Mutating a nanobody against the lactose-specific EIIA component

The target is the bacterial PTS system lactose-specific EIIA component.

Target sequence: MESIEKAAFQIISSAGDALSMMFEALKLSRNGNFDDAEELIKKSDSLLLEAHKAQTTLIIEESQGNKSEYSILMVHAQDHIMNAMLAKPLISELINLYRMIYQK

Starting nanobody, numbered sequentially rather than by an antibody scheme: QLQLVESGGGLVQAGGSMRLSCAASGSGPLRNMGWHRQAPGKQRELVAAIYRVLTLYDDSVKGRFTISRDNTKNTVYLQMNSLKVEDTAVYYCARFSSASIFDADYWGQGTQVTVSS

Computed backbone of the complex, before any changes:
């Protein structure tokens, strides 16, 4: 109850906030505020690192023969990490597109 | 800056119910929010946390306490039912650091909950 539930909650909240920050950075870039957007992207990267660390702890425990009682909660946590990891390069390219638009 | 103000504490008899509120004001996202408590002579401990629709409860309060939030009012609630004397503590509203649910970026001033037998 303490380790698995806490890890899933940590993953979901850290990855979720990272994704939200990436979308906010995209919004700032649409309005030309590229310096503020870059700061949010850096913060989102830190949040993704924390989510990955929590996931790595669970992977190591499983590889040592500790079967986890995985549930829809844990699948949901993994989905959040994957969504944020996919969004990162996509949003980076969209921000770059906005930079090109503002340069013309 | 984000400011958190708790209300709703007081004296209640064992078996009773009480609802705590945490109003958030100022700038900043609410992110993952929750309630901690500190009983006399004990360390502060997590009671419940909420992130969007996801909730987490300490085992000692599962089934008795319910955390919820109303984003239109920027308010987080803790409904406490079937209260026990061991629930006596100062209850703190907190916004958690995204890096750890045990590290809060912001704390409220706390509200005393006293459960008498």

All structures and effects on binding described here are computed predictions, not measurements.

The first mutant, Asn32Asp/Leu56Val, is predicted to impair binding severely. In the starting nanobody, Asn32 in CDR1 grazes the target's Phe9 and Ser13, while Leu56 in CDR2 rests against its Glu5 and Phe9. The mutant cannot be placed reliably on the target. Valine may be too short to cover the aromatic ring, or a new charge beside that ring may be costly. The starting design remains the current lead.

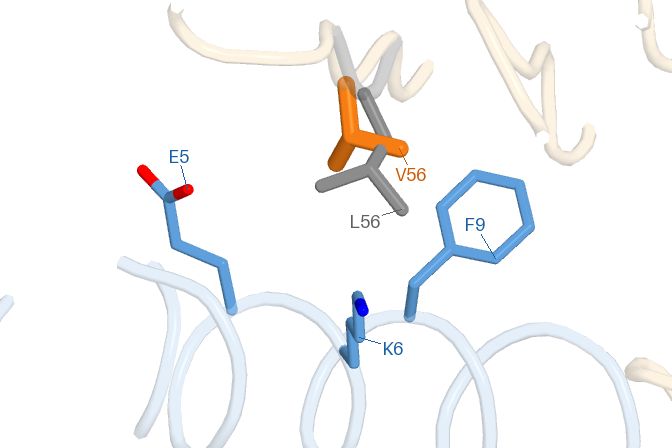
Leu56Val is overlaid on the earlier pose near target Glu5, Lys6 and Phe9, with the old side chain gray, the new one orange and target residues blue. Here and below, any dashes link polar atoms that lie close in one sampled model; a bond that most other predictions lack is treated as absent in the text.

Ser98Tyr/Ile101Tyr, both in CDR3, leaves predicted binding about the same. Tyr98 keeps serine's hydrogen bond to target Asp17 and contact with Leu47, but loses the backbone hydrogen bonds to Gln10 and Ser14. Tyr101 leans on target Lys6 and Gln10, whereas isoleucine touched Phe9 and bonded to Gln10 through its backbone. New packing may offset the lost bonds. Neither mutation is kept.

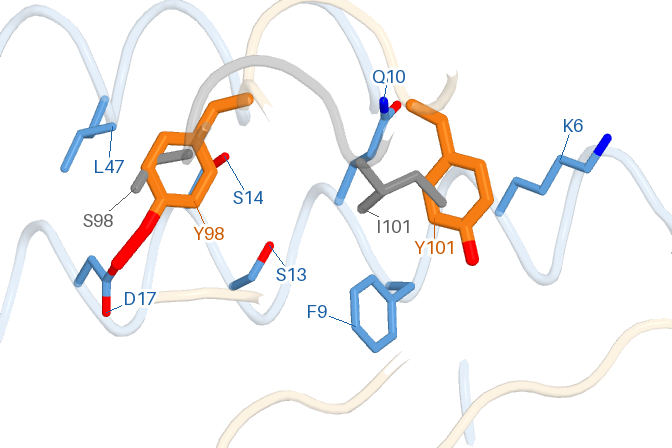
Ser98Tyr/Ile101Tyr is shown with target Lys6, Phe9, Gln10, Asp17 and Leu47.

With Ala49Val/Ile101Trp, the modelled interaction gets weaker, and the pair is dropped. Ala49 in CDR2 and Ile101 in CDR3 both lie against target Phe9 in the current lead. Enlarging two neighbors of one ring at once could disturb their fit, but there is no dependable model of the mutant complex to confirm this.

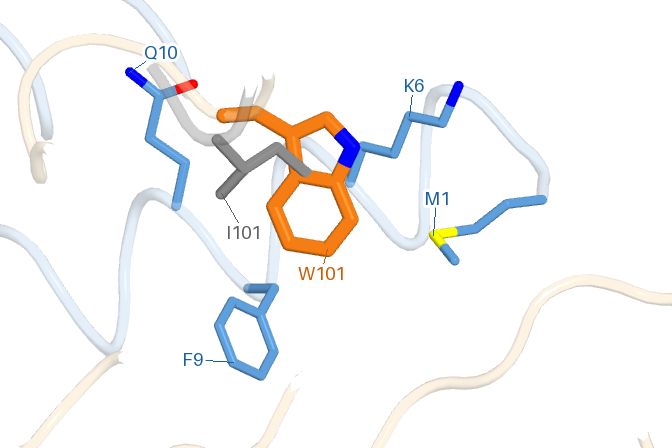
Ile101Trp appears beside target Met1, Lys6, Phe9 and Gln10.

Leu56Asn/Ser98Thr is predicted to destabilize the complex greatly and is discarded. No clear binding arrangement emerges. Asparagine puts a polar amide where leucine covered target Phe9, and threonine adds a branch where serine bonded to target Gln10, Ser14 and Asp17. Both severe losses so far involve replacing Leu56, which suggests that its hydrophobic reach matters, although it was never changed alone.

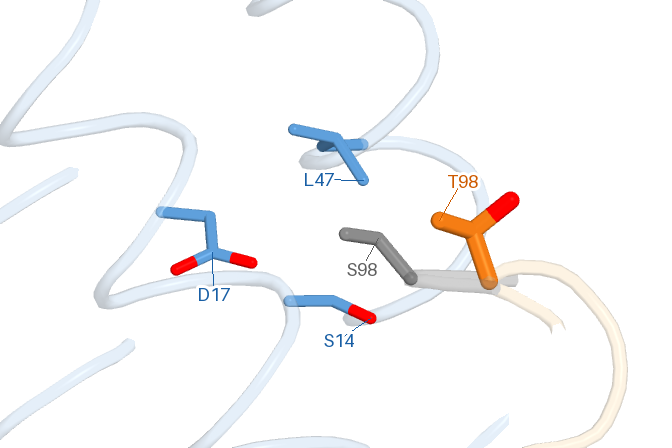
Ser98Thr is drawn with target Ser14, Asp17 and Leu47.

Thr55Asn/Ile101Ala makes little difference to predicted binding and is not adopted. Position 55 in CDR2 loses only a glancing contact with target Phe9. Ala101 no longer reaches that ring but retains the backbone hydrogen bond to target Gln10. The nanobody's Phe102 now meets Phe9, perhaps covering for the shortened side chain.

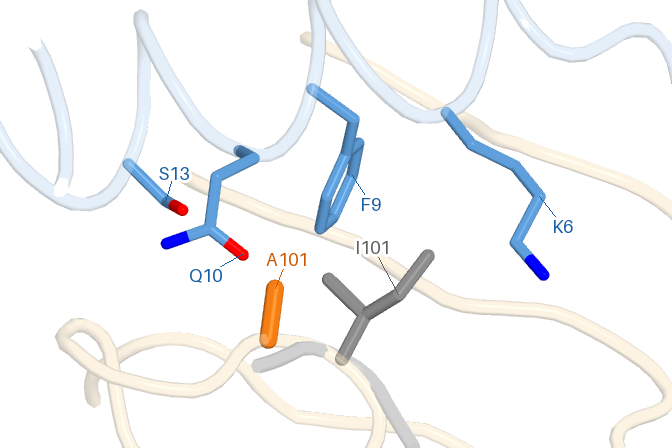
Ile101Ala is shown among target Lys6, Phe9, Gln10 and Ser13.

For Leu54Ile/Ser100Gln, predicted binding is essentially unchanged, so the current lead stands. In CDR2, Ile54 preserves leucine's hydrophobic contacts with target Phe9 and Ile12 but gives up Leu73, which therefore seems dispensable. In CDR3, Ser100 only brushed target Gln10, and glutamine does little more, skimming Gln10 and Glu50.

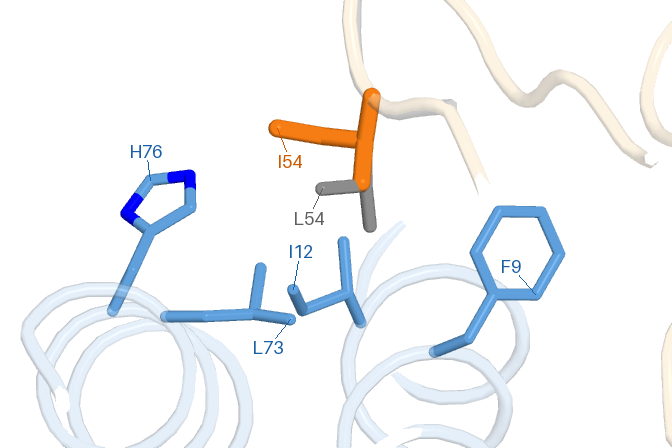
Leu54Ile appears with target Phe9, Ile12, Leu73 and His76.

Ile50Leu/Ala99Ser makes the modelled interaction much weaker and is set aside. Ile50 in CDR2 hardly reaches target Phe9, while Ala99 in CDR3 sits against target Glu50 and makes a backbone hydrogen bond to Gln10. The mutant has no trustworthy bound structure, and the old contacts do not explain why such modest changes cost so much.

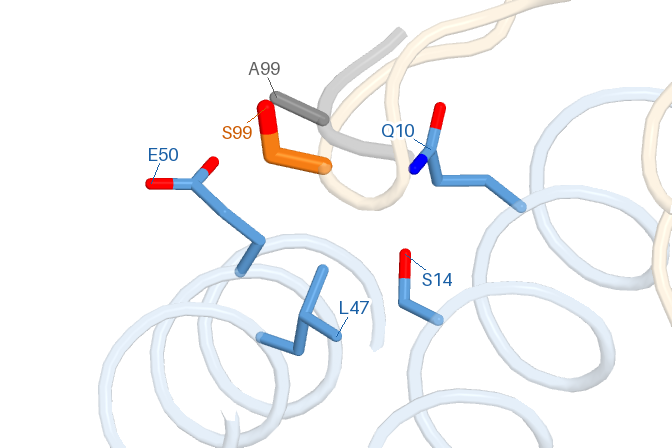
Ala99Ser is overlaid on the earlier pose beside target Gln10, Ser14, Leu47 and Glu50.

Ser98Asp/Ile101Ala is predicted to impair binding sharply, so the current lead is retained. The mutant's position on the target is uncertain. Since Ala101 was tolerated alongside Thr55Asn, suspicion falls on Asp98. It replaces a hydrogen-bonding partner of target Asp17 with a second negative charge, and the two carboxylates would be expected to repel each other.

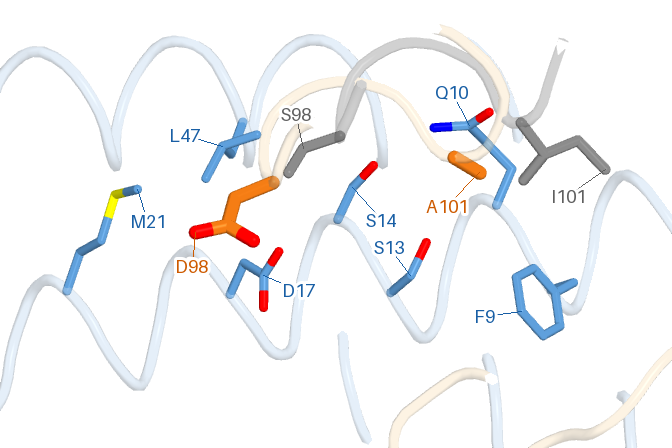
Ser98Asp/Ile101Ala is overlaid on the earlier pose near target Phe9, Gln10, Ser14, Asp17 and Leu47.

Arg31Ser/Arg52Asn has no clear effect on predicted binding and is not carried forward. Arg31 in CDR1 formed a salt bridge with target Asp17, and Arg52 in CDR2 a hydrogen bond with target Ser20. Neither replacement holds a lasting contact. Such polar links may add little net stability, because water competes for the same groups.

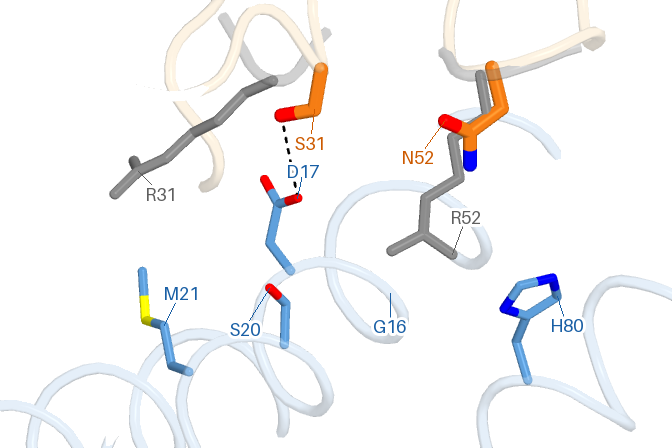
Arg31Ser/Arg52Asn is drawn with target Gly16, Asp17, Ser20 and Met21.

With Arg52Tyr/Ile101Val, the modelled interaction stays about as strong, and the current lead stays too. Tyr52 loses the bond to target Ser20, again suggesting that it is optional. Val101 still touches target Phe9 but lacks the backbone bond to Gln10, and the nanobody's Ser98 lets go of target Asp17.

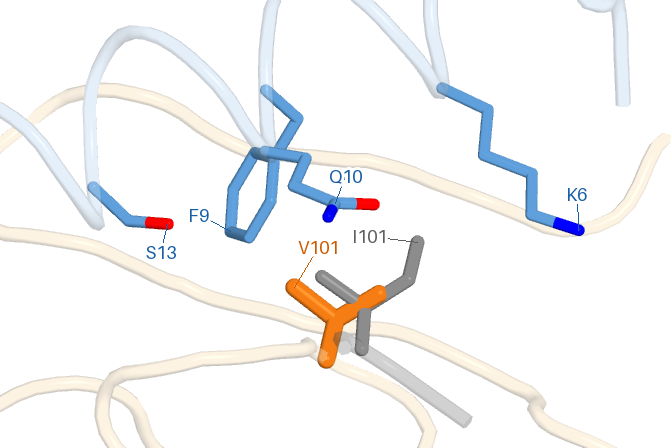
Ile101Val is shown beside target Lys6, Phe9, Gln10 and Ser13.

Ala49Arg/Ser100Lys is predicted to leave the stability of the complex much as it was and is not kept. Arg49 lies against target Phe9 as alanine did, so this site can accept a long, flexible side chain. Lys100 loses serine's faint contact with target Gln10. Elsewhere, the nanobody's Arg31 stops packing against target Asp17, and its Ser98 loses bonds to target Ser14 and Asp17, with no evident net cost.

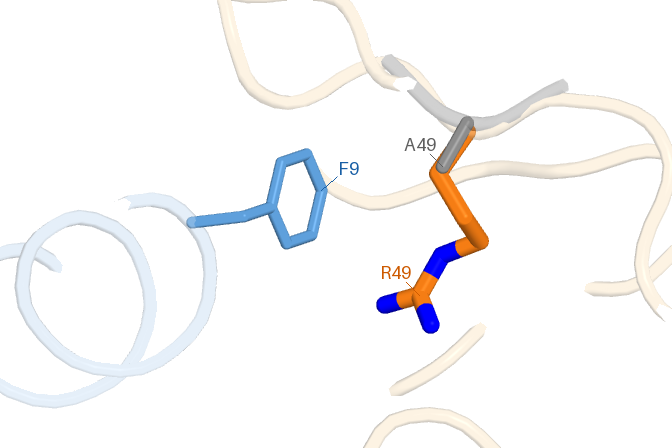
Ala49Arg appears next to target Phe9.

Val53Asp/Phe102Asp is predicted to improve binding and becomes the current lead. In CDR3, Phe102 merely rested against target Lys6, whereas Asp102 forms a salt bridge with it. Position 53 in CDR2 has no stable target contact before or after. Matching the lysine's positive charge is a plausible source of the gain, though the two mutations were not tested separately.

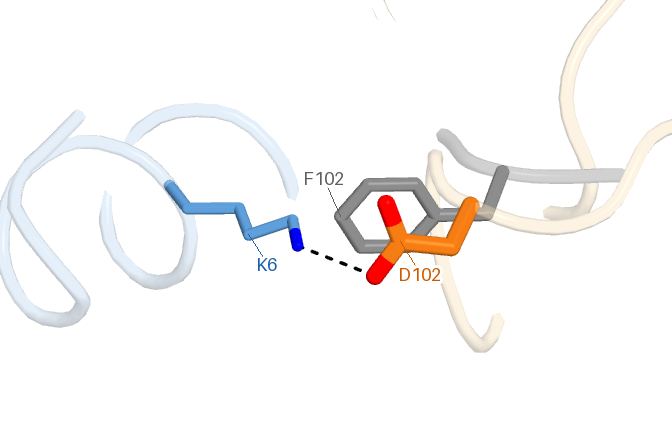
Phe102Asp is drawn with target Lys6.

Adding Asn32Val/Ser100Asn makes predicted binding stronger, and both mutations join the current lead. Just before this change, Asn32 lay against target Phe9 and Ser13 and hydrogen-bonded to the serine. Val32 keeps only the Phe9 contact, while Asn100 grazes target Gln10 as serine did. A nonpolar neighbor for the ring may be worth more than the lost hydrogen bond, but Asn100 could also contribute.

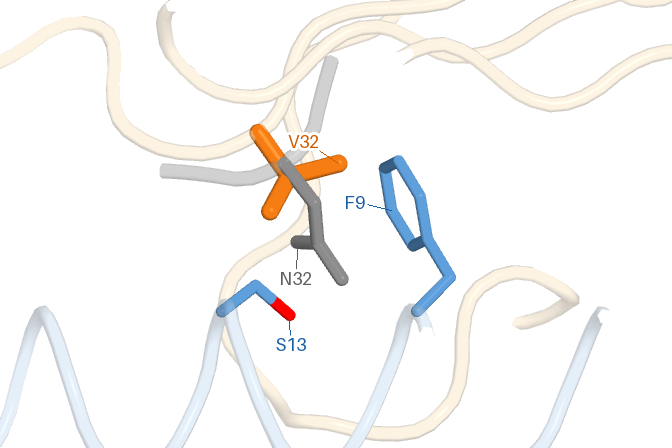
Asn32Val is shown with target Phe9 and Ser13.

Leu56His/Ile101Gln is predicted to destabilize the complex severely and is rejected. In the current lead, Leu56 spans target Met1, Glu5, Lys6 and Phe9, and Ile101 covers target Lys6, Phe9 and Gln10. The mutant finds no reliable placement. Making both side chains polar probably strips hydrophobic cover from Phe9, in keeping with the earlier Leu56 replacements.

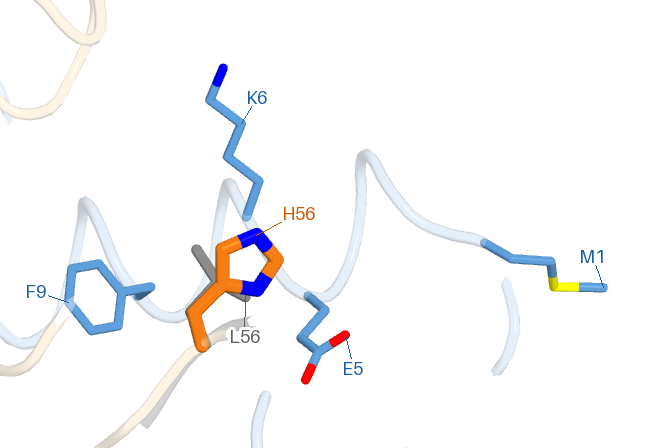
Leu56His appears among target Met1, Glu5, Lys6 and Phe9.

For Tyr51Asn/Ile101Leu, predicted binding is weaker, so neither mutation is kept. Tyr51 in CDR2 stretches along a target helix, touching Phe9, Ile12, Ser13, Gly16 and Asp17 and hydrogen-bonding to both the backbone and side chain of Asp17. The smaller Asn51 reaches only Phe9 and Ser13, bonding to each, and Leu101 retains only Phe9. The nanobody's Asp53 gains contacts with target Ile12, His76 and His80, while its Arg52 and Ala99 lose hold of target Ser20 and Glu50. The new contacts apparently cannot replace the broad packing that is lost.

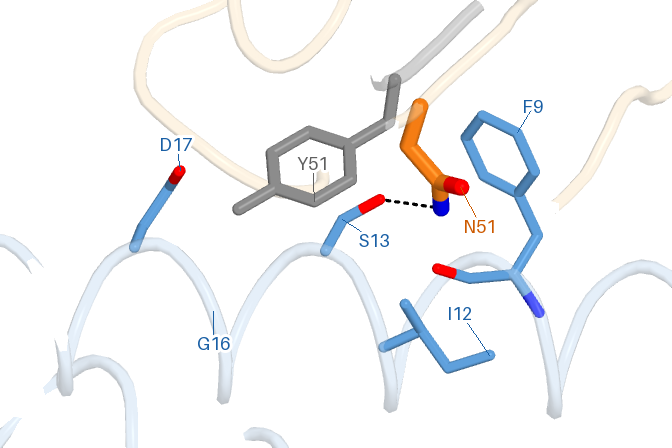
Tyr51Asn is drawn with target Phe9, Ile12, Ser13, Gly16 and Asp17.

Arg31Leu/Ile50Tyr weakens the modelled interaction and is dropped. Leu31 still touches target Asp17 but cannot form arginine's salt bridge, and Tyr50, like isoleucine, only skims target Phe9. The nanobody's Tyr51 also stops packing against Asp17. Because Arg31 was replaced earlier without a clear penalty, the salt bridge alone is an unlikely explanation. A greasy group beside the carboxylate, or extra bulk next to Tyr51, may contribute.

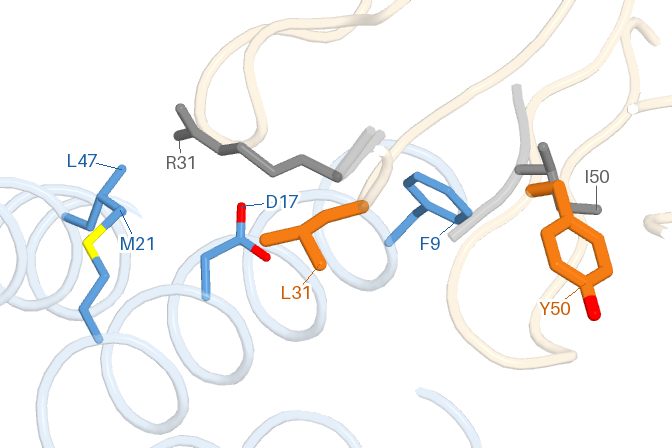
Arg31Leu/Ile50Tyr is shown with target Phe9, Asp17, Met21 and Leu47.

Ile50Asn/Asp58Gly, both in CDR2, leaves predicted binding roughly level and is not adopted. Asn50 remains at the fringe of target Phe9, and Gly58 loses a faint contact with target Met1. The nanobody's Leu46 and Leu56 also leave Met1, while its Asp59 no longer sits near the like-charged target Glu5. These changes may cancel or simply matter little.

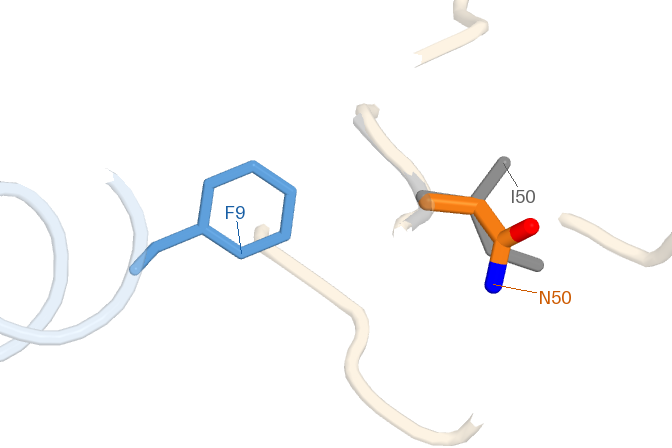
Ile50Asn appears beside target Phe9.

Phe96Leu/Ile101Val, both in CDR3, is predicted to stabilize the complex and becomes the current lead. Position 96 has no persistent target contact in either form, and Val101 keeps isoleucine's contacts with target Lys6, Phe9 and Gln10, including the backbone bond. Elsewhere, the nanobody's Arg31 gains packing against target Met21 and its Ser98 against target Asp17, while contacts with target Met1 disappear. The loop may be seated differently, but the mutated residues' own contacts do not explain the gain, and Ile101Val brought none when paired with Arg52Tyr.

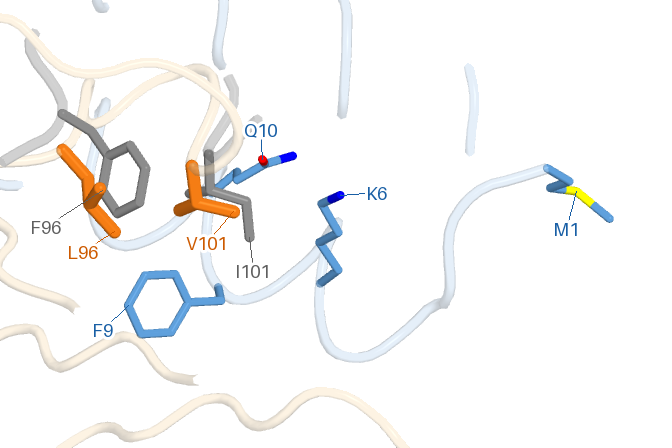
Phe96Leu/Ile101Val is drawn with target Met1, Lys6, Phe9 and Gln10.

With Leu30Ser/Arg31Glu in CDR1, predicted binding is about the same, and the pair is not kept. Arg31 had salt bridges to target Asp17 and Glu24. Glu31 loses both and brings a like charge near Asp17, and the nanobody's Tyr51 loses packing and a hydrogen bond there. In possible compensation, Asp17 gains hydrogen bonds from the Glu31 backbone and from Ser30, where leucine had made no regular contact.

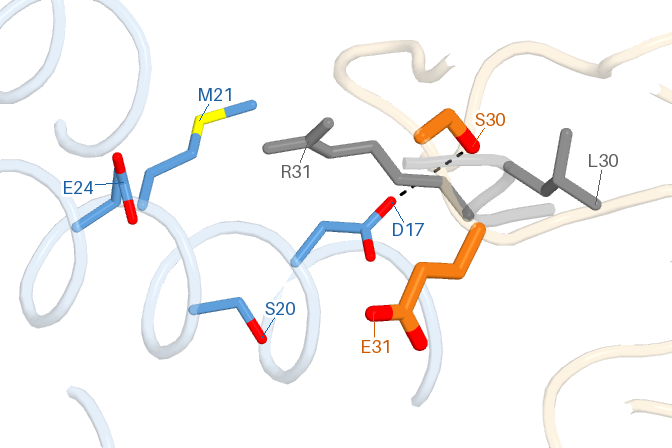
Leu30Ser/Arg31Glu is shown near target Asp17, Ser20, Met21 and Glu24.

The best design overall carries Asn32Val/Val53Asp/Phe96Leu/Ser100Asn/Ile101Val/Phe102Asp. Its predicted binding is much stronger than that of the starting nanobody, although its interface is modelled with only moderate confidence.

Final sequence: QLQLVESGGGLVQAGGSMRLSCAASGSGPLRVMGWHRQAPGKQRELVAAIYRDLTLYDDSVKGRFTISRDNTKNTVYLQMNSLKVEDTAVYYCARLSSANVDDADYWGQGTQVTVSS

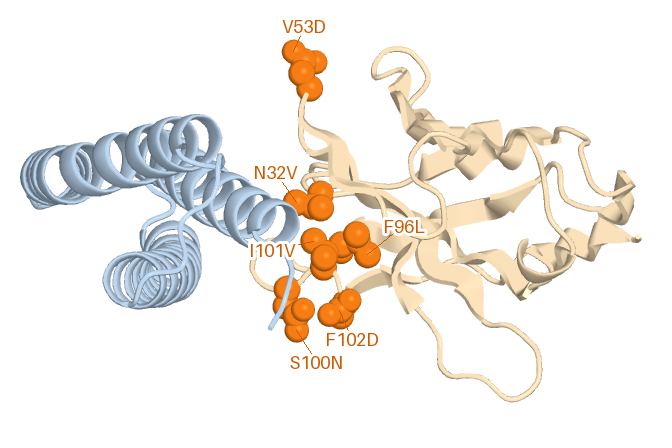
The whole final complex is shown with the target pale blue, the nanobody pale orange and the side chains that differ from the start as orange spheres.

The predictions favor a binder that surrounds target Phe9 with nonpolar surface, supplied here by Val32, Ala49, Tyr51, Leu54, Leu56 and Val101. Mutations always came in pairs, so individual preferences are inferences. Leucine looks best retained at binder position 56, since every mutant with a shorter or more polar residue there fared far worse. Position 51 appears to suit a large aromatic side chain that can lie along the helix and hydrogen-bond to target Asp17. Position 101 is more forgiving, and valine there preserves both packing and the backbone bond to target Gln10.

Around this core, the predictions favor an acidic residue at binder position 102 facing target Lys6, an uncharged hydrogen-bond donor such as serine or tyrosine at 98 facing target Asp17, and alanine retained at 99. The framework's Lys62 pairs with target Glu5 but was never varied, while the polar links from the binder's Arg31 and Arg52 seem replaceable. The changes to avoid are those that accompanied weaker predicted binding, especially replacing Leu56, shrinking Tyr51, placing aspartate at 32 or 98, and enlarging 49 and 101 together.